The target was a bacterial DUF4143 domain-containing protein, possibly a single domain of a longer chain. Its site was a largely helical surface, rich in aromatic and aliphatic side chains and bordered by loops and charged residues. The binder was a 121-residue nanobody, numbered sequentially rather than by an antibody scheme. All structures and binding effects reported here were predicted, not measured.

Target sequence: MFDLGVINALCRRLEAEPVRGTNLYGRLFERFIILEIYRLNRYSEKDWPMFYWRTSQGAEVDIVLETRREILGVEIKSKGQIRPSDLRGLYSFLGDYKGSRGICITTSDRPYEVNGIECLPWQEFFQKFFP

Starting nanobody: QVQLQESGGGLVQPGGSLRLSCAASGRISSVNIMSWFRQAPGKEREFVAVAMSGLTSTFYADSVQGRFTVSRDDAKNTVYLQMNSLKPEDTAVYYCAIVIFTSSDYELEYWGQGTQVTVSA

This is the structural model for those sequences.
């Protein structure tokens, strides 16, 4: 569900100016993507187990999907240019789960890689995994 | 660089329906989030509904869940709000907002001028 704090912050903004350096809208984007994955997983009857993954040291991956073929770690970023620092959670996940695959969902126009992590436009992710 | 134009407001009796539209024009990326907010006299602006381009998932404030439906026509960059079973408490100026995600670390937020909805016996 939506973070009430995010919604309240939006309600108090009376400016028509650009918003910079906040994580507010990034969390909103992330929630939309996660819920769409959940909905499509159920609707398509794939029913892949879905998990949020976090270590005691604070490494996180937004979604882990156990597909029939592989364990898929998925990070979601509301930007097109992904830096290695954006992917620390996925690197940690891949280290803990040998043979798993890491994907970063982005707003880029085209797919690319960052240090072995596949960065996919969000539209292509859905087309690929939920055709 | 983005302009929003709300329409469809008006006067309606309790139990009635209205459909609001908000058309976005200008430089709009394919990834964007469009929202409806409202502000009643003497109250703070509150969230109503939100939808993201290219997705079917939608979210609503508890006060309107089940009565209001948000939808989009992405080809026209237009968001709609179907308001059914209207109550006097729904009286407010309804505002459209859009958030655009860029390829950089910046988000851009734009607001419309609002459209008045009045529900009175």
């Amino acid at each position: 569900m939506f973070d009430l704090g995010v919604i309240n912050a939006l309600c108090r903004r009376l400016e028509a100016e650009p918003v910079r350096g906040t994580n507010l809208y990034g969390r909103l984007f992330e929630r939309f993507i996660i819920l769409e994955i959940y909905r499509l997983n159920r609707y398509s009857e794939k029913d892949w187990p879905m998990f949020y993954w976090r270590t005691s040291q604070g490494a996180e991956v937004d979604i882990v999907l156990e597909t029939r073929r592989e364990i898929l770690g998925v990070e979601i970023k509301s930007k097109g240019q992904i830096r290695p620092s954006d992917l620390r959670g996925l690197y940690s996940f891949l280290g803990d789960y040998k043979g798993s695959r890491g994907i970063c969902i982005t707003t880029s126009d085209r797919p690319y890689e960052v240090n072995g992590i596949e960065c996919l436009p969000w539209q292509e992710f859905f087309q690929k995994f939920f055709p | 660089q983005v302009q929003l134009q709300e329409s469809g407001g008006g006067l309606v009796q309790p139990g009635g329906s209205l459909r609001l539209s908000c058309a976005a024009s200008g430089r709009i990326s394919s990834v964007n989030i469009m929202s409806w907010f409202r502000q009643a006299p003497g109250k703070e602006r509150e969230f109503v509904a939100v939808a993201m381009s290219g997705l079917t998932s939608t979210f609503y404030a508890d006060s309107v869940q089940g009565r209001f439906t948000v939808s989009r026509d992405d080809a026209k960059n237009t968001v709609y709000l179907q308001m059914n079973s209207l109550k006097p408490e729904d009286t407010a100026v309804y505002y459209c907002a859009i958030v655009i995600f860029t390829s950089s670390d910046y988000e851009l937020e734009y607001w419309g001028q609002g459209t008045q909805v009045t529900v009175s016996a």

At the start, CDR1 and CDR2 lay over the target's Phe29, Phe32 and Trp122, while CDR3 gathered around its Tyr25. The binder's framework residues Phe37 and Phe47 covered a patch formed by the target's Phe2, Ile7, Leu10 and Cys11. Each mutant was built on the best design so far, called the template, and compared with it.

With Asp105Trp, the binder likely ranked below the template. Asp105, in CDR3, had formed salt bridges with the target's Lys79 and Arg83, and the mutant could not be placed reliably on the target. Putting a bulky, neutral ring beside these positive residues probably cost the charge pairing, and the swap was dropped.

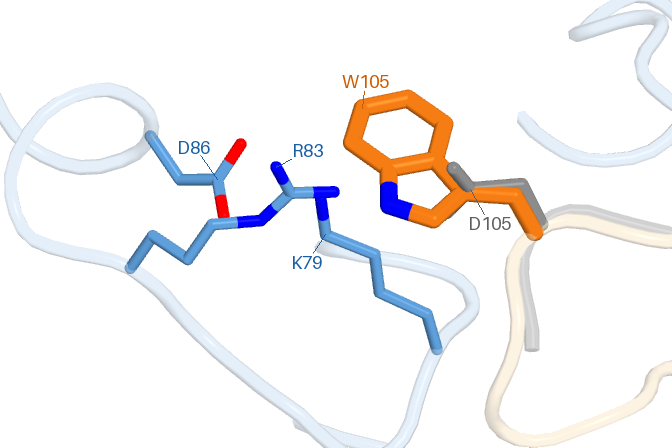
Asp105Trp near the target's Lys79, Arg83 and Asp86, with the old side chain in gray, the new one in orange and target residues in blue. Here and below, any dashes link polar atoms that lie close in one sampled model; the text goes by what most predictions agree on, which may be fewer bonds.

The Leu55Ser + Tyr106Arg mutant was predicted to engage the target far less strongly than the template did. Leu55 in CDR2 had rested against the target's Phe32, Glu36 and Trp122, and Tyr106 in CDR3 against its Arg20. No dependable binding mode emerged. Serine may have left a hydrophobic gap, and arginine may have been repelled by the target's Arg20, but the two effects could not be separated.

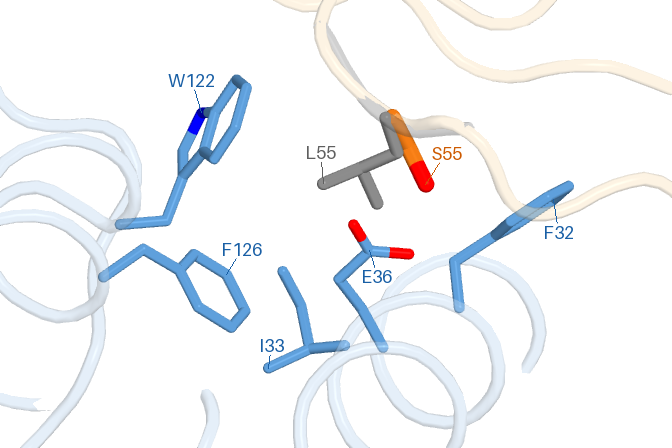
Leu55Ser, laid onto the earlier design's pose, with the target's Phe32, Glu36 and Trp122.

The model suggested that Glu107Leu left affinity about where it was. The CDR3 glutamate had leaned on the target's Tyr25. Leucine kept that contact and reached the target's Thr22, while the binder's Val31 lost touch with the target's Thr107. The position seemed to need no charge, but the template stayed unchanged.

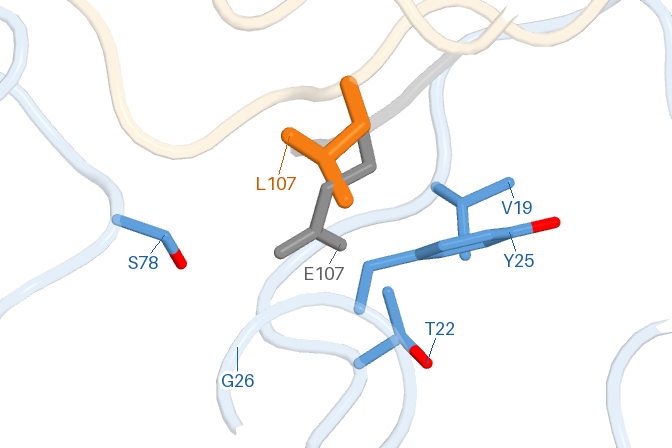
Glu107Leu with the target's Thr22 and Tyr25.

Looked at Glu109Val next, and the predicted call was no real change in binding. Glu109, late in CDR3, had made a salt bridge with the target's Arg13 and a hydrogen bond to its Tyr25. Valine simply lay against that tyrosine. Either the new packing compensated or the polar contacts were worth little, as is common where water competes for them. Glutamate was retained.

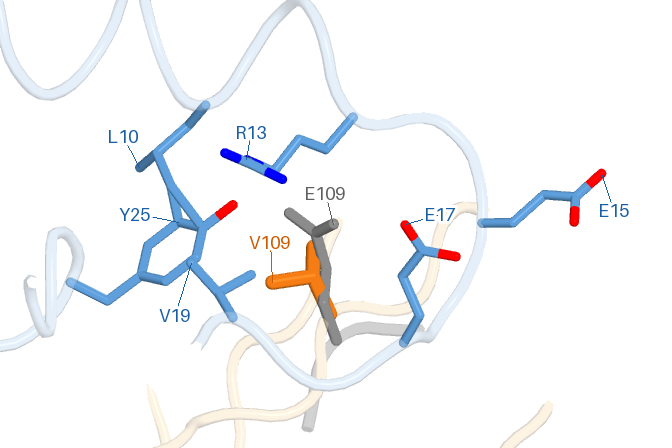
Glu109Val with the target's Arg13 and Tyr25.

What Val50Thr did to predicted binding was improve it. Val50, at the start of CDR2, had touched the target's Phe2 and Phe32, whereas the similarly shaped threonine touched only Phe32. Elsewhere, the binder's Phe59 gained packing against the target's Arg31, and its Glu109 against the target's Tyr25. A small resettling of the interface may have helped, since the contacts at position 50 did not explain the gain. This mutant became the template.

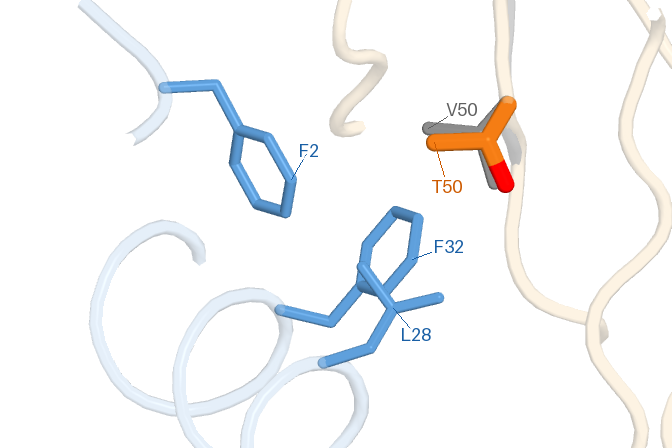
Val50Thr with the target's Phe2, Leu28 and Phe32.

Tyr106Pro was likely detrimental to binding, relative to the new template. By now the CDR3 tyrosine had no persistent contact with the target, and proline had none either. The visible loss was a distant hydrogen bond from the binder's Thr56 to the target's Arg39. Proline restricts the backbone and removes an amide hydrogen, so it may have acted through the shape of the loop. It was not kept.

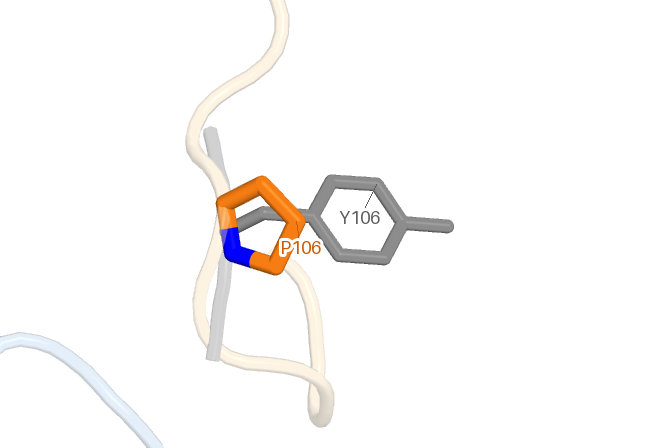
Tyr106Pro, with the old binder laid onto the new pose and no target residue near enough to draw.

With Ser57Phe + Glu109Ile, the binder likely ranked below the template. Ser57 in CDR2 had touched the target's Leu35 and hydrogen-bonded to its Glu36. Phenylalanine lay against Leu35 and Arg39 but could not make that bond. Ile109 kept the packing on the target's Tyr25 without the hydrogen bond. New links from the binder's Asp105 to the target's Lys79, and from its Glu107 to the backbone of the target's Gly26, did not rescue the pair. Since valine had been tolerated at 109, the lost hydroxyl at 57 was the likelier cause, though it was not tested alone.

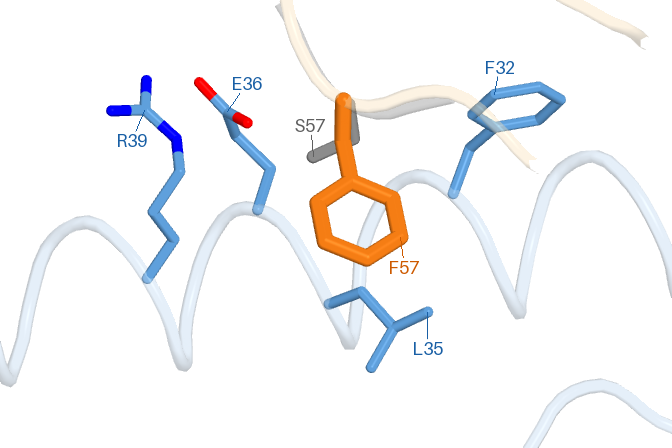
Ser57Phe with the target's Leu35, Glu36 and Arg39.

The Met52Phe mutant was computed to engage the target far less strongly than the template did. Met52, in CDR2, had nestled among the target's Phe29, Phe32 and Trp122, and with phenylalanine the complex had no trustworthy arrangement. Both side chains are hydrophobic, so shape was the probable issue: methionine can bend between aromatic rings where a rigid ring may not fit.

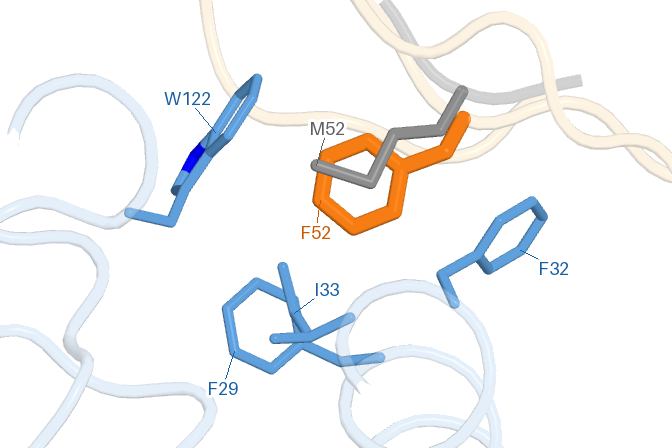
Met52Phe with the target's Phe29, Phe32 and Trp122.

The model suggested that Ser53Gly + Ser57Gly left affinity much lower than before. Ser53 had only grazed the target's Trp122, while Ser57 had met its Leu35 and bonded to its Glu36. The mutant found no convincing position on the target. The swaps removed the hydroxyl at 57 and probably loosened CDR2, which already had a glycine at 54. Neither could be blamed individually.

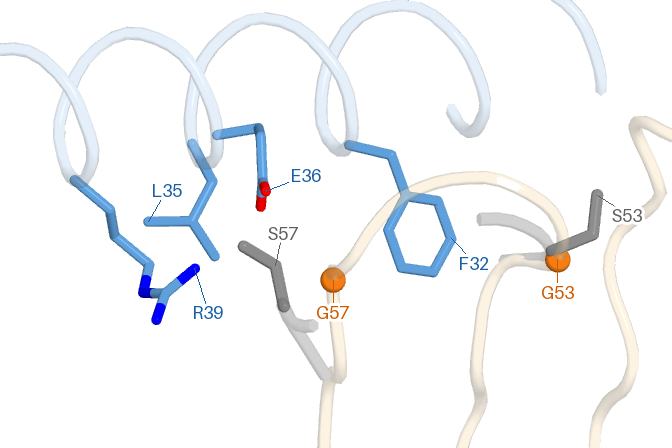
Ser57Gly and Ser53Gly, laid onto the earlier design's pose, with the target's Phe32, Leu35, Glu36 and Arg39.

Looked at Ser30Arg + Ile33Thr, both in CDR1, and the predicted call was sharply reduced binding. Ser30 had just brushed the target's Gln123, whereas arginine bonded to the backbone of the target's Thr107 and formed a salt bridge with its Asp109. Ile33 had covered the target's Leu28 and Phe32, but threonine reached only Phe32. The binder's Thr102 and Ser103 also gained backbone hydrogen bonds with the target's Thr107 and Gly80, respectively. The added polar contacts may have been outweighed by a smaller, more polar residue on the hydrophobic patch. The pair was set aside.

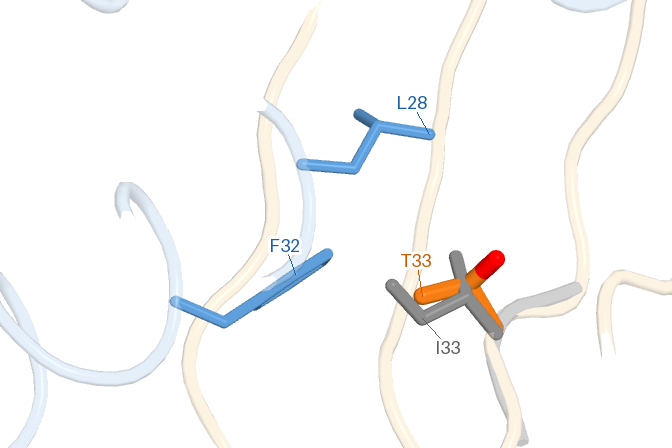
Ile33Thr, with the old binder laid onto the new pose, beside the target's Leu28 and Phe32.

What Phe59Tyr + Glu109Tyr did to predicted binding was reduce it. Phe59, at the end of CDR2, had lain against the target's Arg31, Phe32 and Leu35, and tyrosine exchanged Arg31 for Phe2. Tyr109 packed against the target's Arg13 and Tyr25 but gave up the hydrogen bond to the latter. The binder's Trp111 gained a bond to the backbone of the target's Leu14, while its Ser57 slipped off the target's Leu35. A hydroxyl at 59 may have suited its greasy surroundings poorly, but the contacts singled out neither swap.

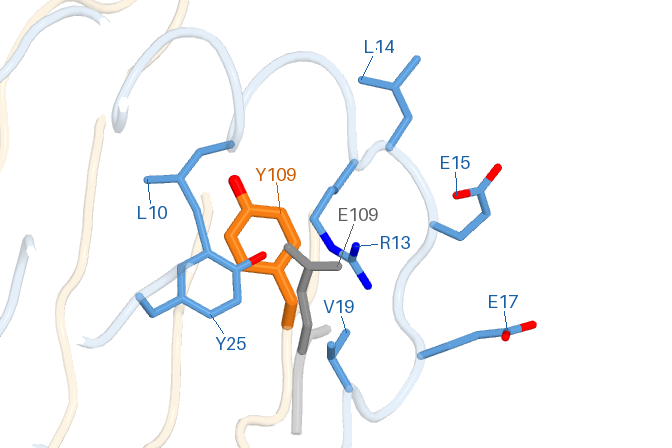
Glu109Tyr with the target's Arg13, Leu14 and Tyr25.

Phe101Trp was likely beneficial for binding, relative to the template. The CDR3 phenylalanine had sat against the target's Tyr25, Phe29 and Ser78. Tryptophan kept these contacts and added a hydrogen bond to the backbone of Ser78, presumably through its ring NH. In CDR2, Thr56 and the backbone of Ser57 also gained hydrogen bonds to the target's Glu36. The indole seemed well matched to a spot with both aromatic walls and a free backbone partner. The mutant, carrying Thr50 and Trp101, became the template.

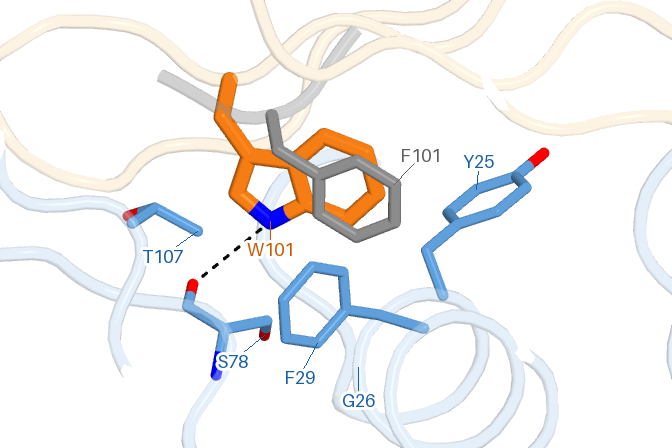
Phe101Trp with the target's Tyr25, Phe29 and Ser78.

With Gly54His, the binder likely ranked far below the template. Gly54 in CDR2 had made only glancing contact with the target's Trp122. Histidine packed against it, but the binder's Thr56 lost a hydrogen bond to the target's Glu36, and its Phe37 lost contact with the target's Leu14. The turn may have needed glycine's small size or backbone freedom to seat properly.

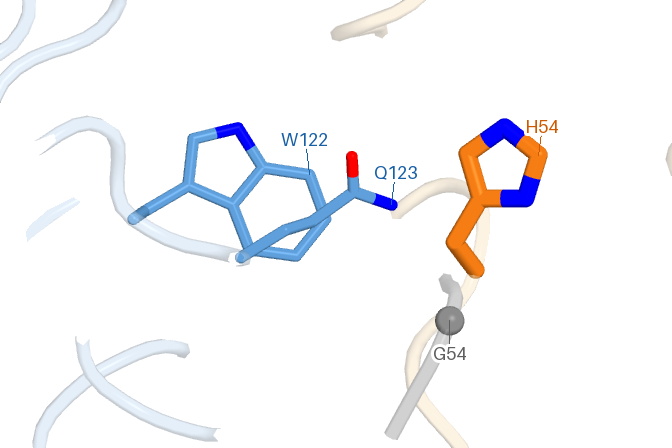
Gly54His with the target's Trp122 and Gln123.

The Ser30Arg + Ser57Thr mutant was predicted to engage the target more strongly than the template did. Where Ser30 had merely skimmed the target's Gln123, arginine hydrogen-bonded to it and to the backbone of the target's Asp109, lay against its Trp122 and formed a salt bridge with its Glu124. Thr57 preserved serine's bonds to the target's Glu36, added one to its Arg39, and moved its packing from Leu35 to Phe32. The binder's Leu108 also reached the target's Pro18. Arginine plausibly suited the acidic rim, and threonine offered a methyl group without sacrificing the hydroxyl. Credit could not be divided, and both were carried forward. The result also pointed to Ile33Thr as the likelier liability in the earlier CDR1 pair.

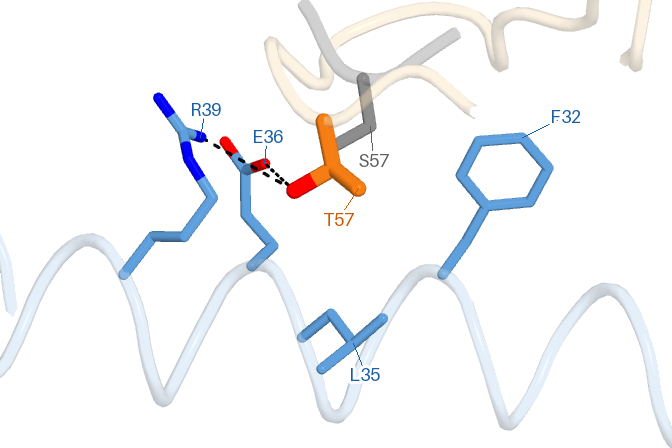
Ser57Thr with the target's Phe32, Leu35, Glu36 and Arg39.

The model suggested that Leu55Gly left affinity far lower than before. In this template, Leu55 had fitted against the target's Phe32, Glu36, Trp122 and Phe126, and without its side chain no reliable complex was obtained. Together with the earlier serine mutant, this implied that the pocket needed hydrophobic bulk.

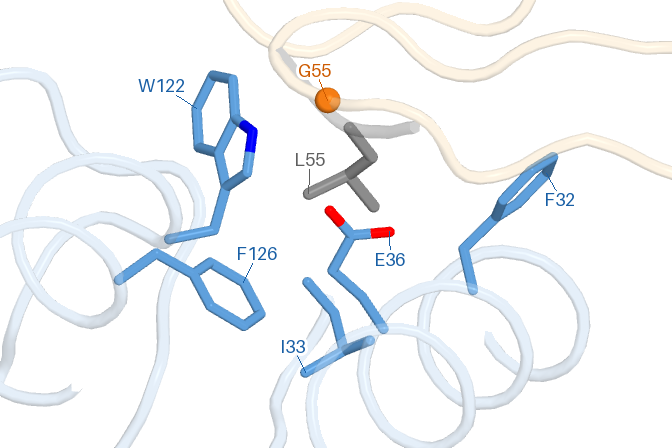
Leu55Gly, laid onto the earlier design's pose, with the target's Phe32, Glu36, Trp122 and Phe126.

Looked at Thr50Ile, and the predicted call was essentially unchanged binding. Threonine and isoleucine both touched the target's Phe32. Because a nonpolar side chain did as well, the earlier gain over valine was hard to attribute to the hydroxyl. Threonine stayed.

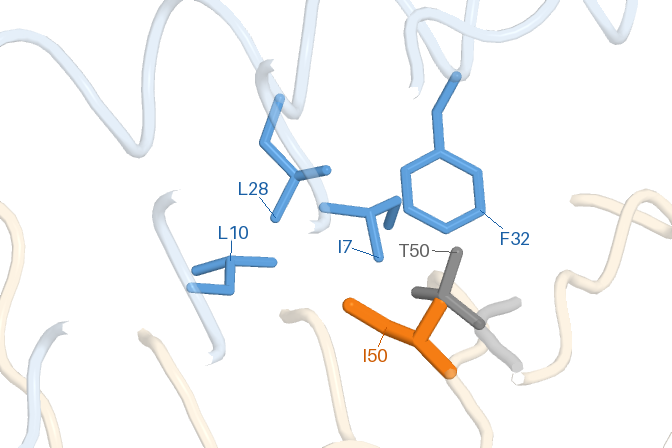
Thr50Ile with the target's Leu28 and Phe32.

The best design overall carried Ser30Arg + Val50Thr + Ser57Thr + Phe101Trp. It was predicted to bind far better than the starting nanobody, with a confidently modelled interface.

Final nanobody: QVQLQESGGGLVQPGGSLRLSCAASGRISRVNIMSWFRQAPGKEREFVATAMSGLTTTFYADSVQGRFTVSRDDAKNTVYLQMNSLKPEDTAVYYCAIVIWTSSDYELEYWGQGTQVTVSA

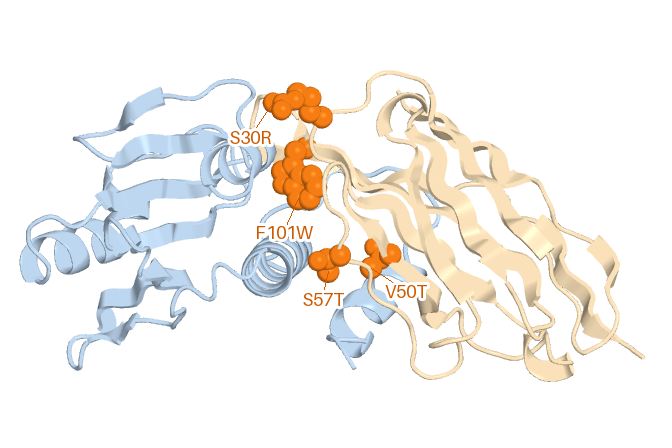
The final complex, with the target in pale blue, the binder in pale orange and the side chains that differ from the start as orange spheres.

Overall, the predictions favored a closely fitted hydrophobic core over the target's Leu28, Phe29, Phe32 and Trp122. On the binder, that meant flexible methionine at 52, leucine at 55, glycine at 54 and, on evidence from paired swaps, isoleucine at 33 and phenylalanine at 59. Threonine or isoleucine served at 50. The framework's Phe37 and Phe47 also stayed in contact, but were never varied.

Around that core, the predictions favored tryptophan at 101 for the target's Tyr25 and Ser78 backbone, and aspartate at 105 near its Lys79. They also favored arginine at 30, facing the target's Glu124, together with threonine at 57, whose small hydroxyl-bearing side chain faced its Glu36 and Arg39. Binder positions 107 and 109 each tolerated an aliphatic residue without gain. The changes to avoid were shrinking 55, placing a ring at 52, 54 or 105, putting proline at 106 and, probably, shrinking 33 or removing the hydroxyl at 57. Extra contacts did not raise predicted affinity when they came with a disturbed core.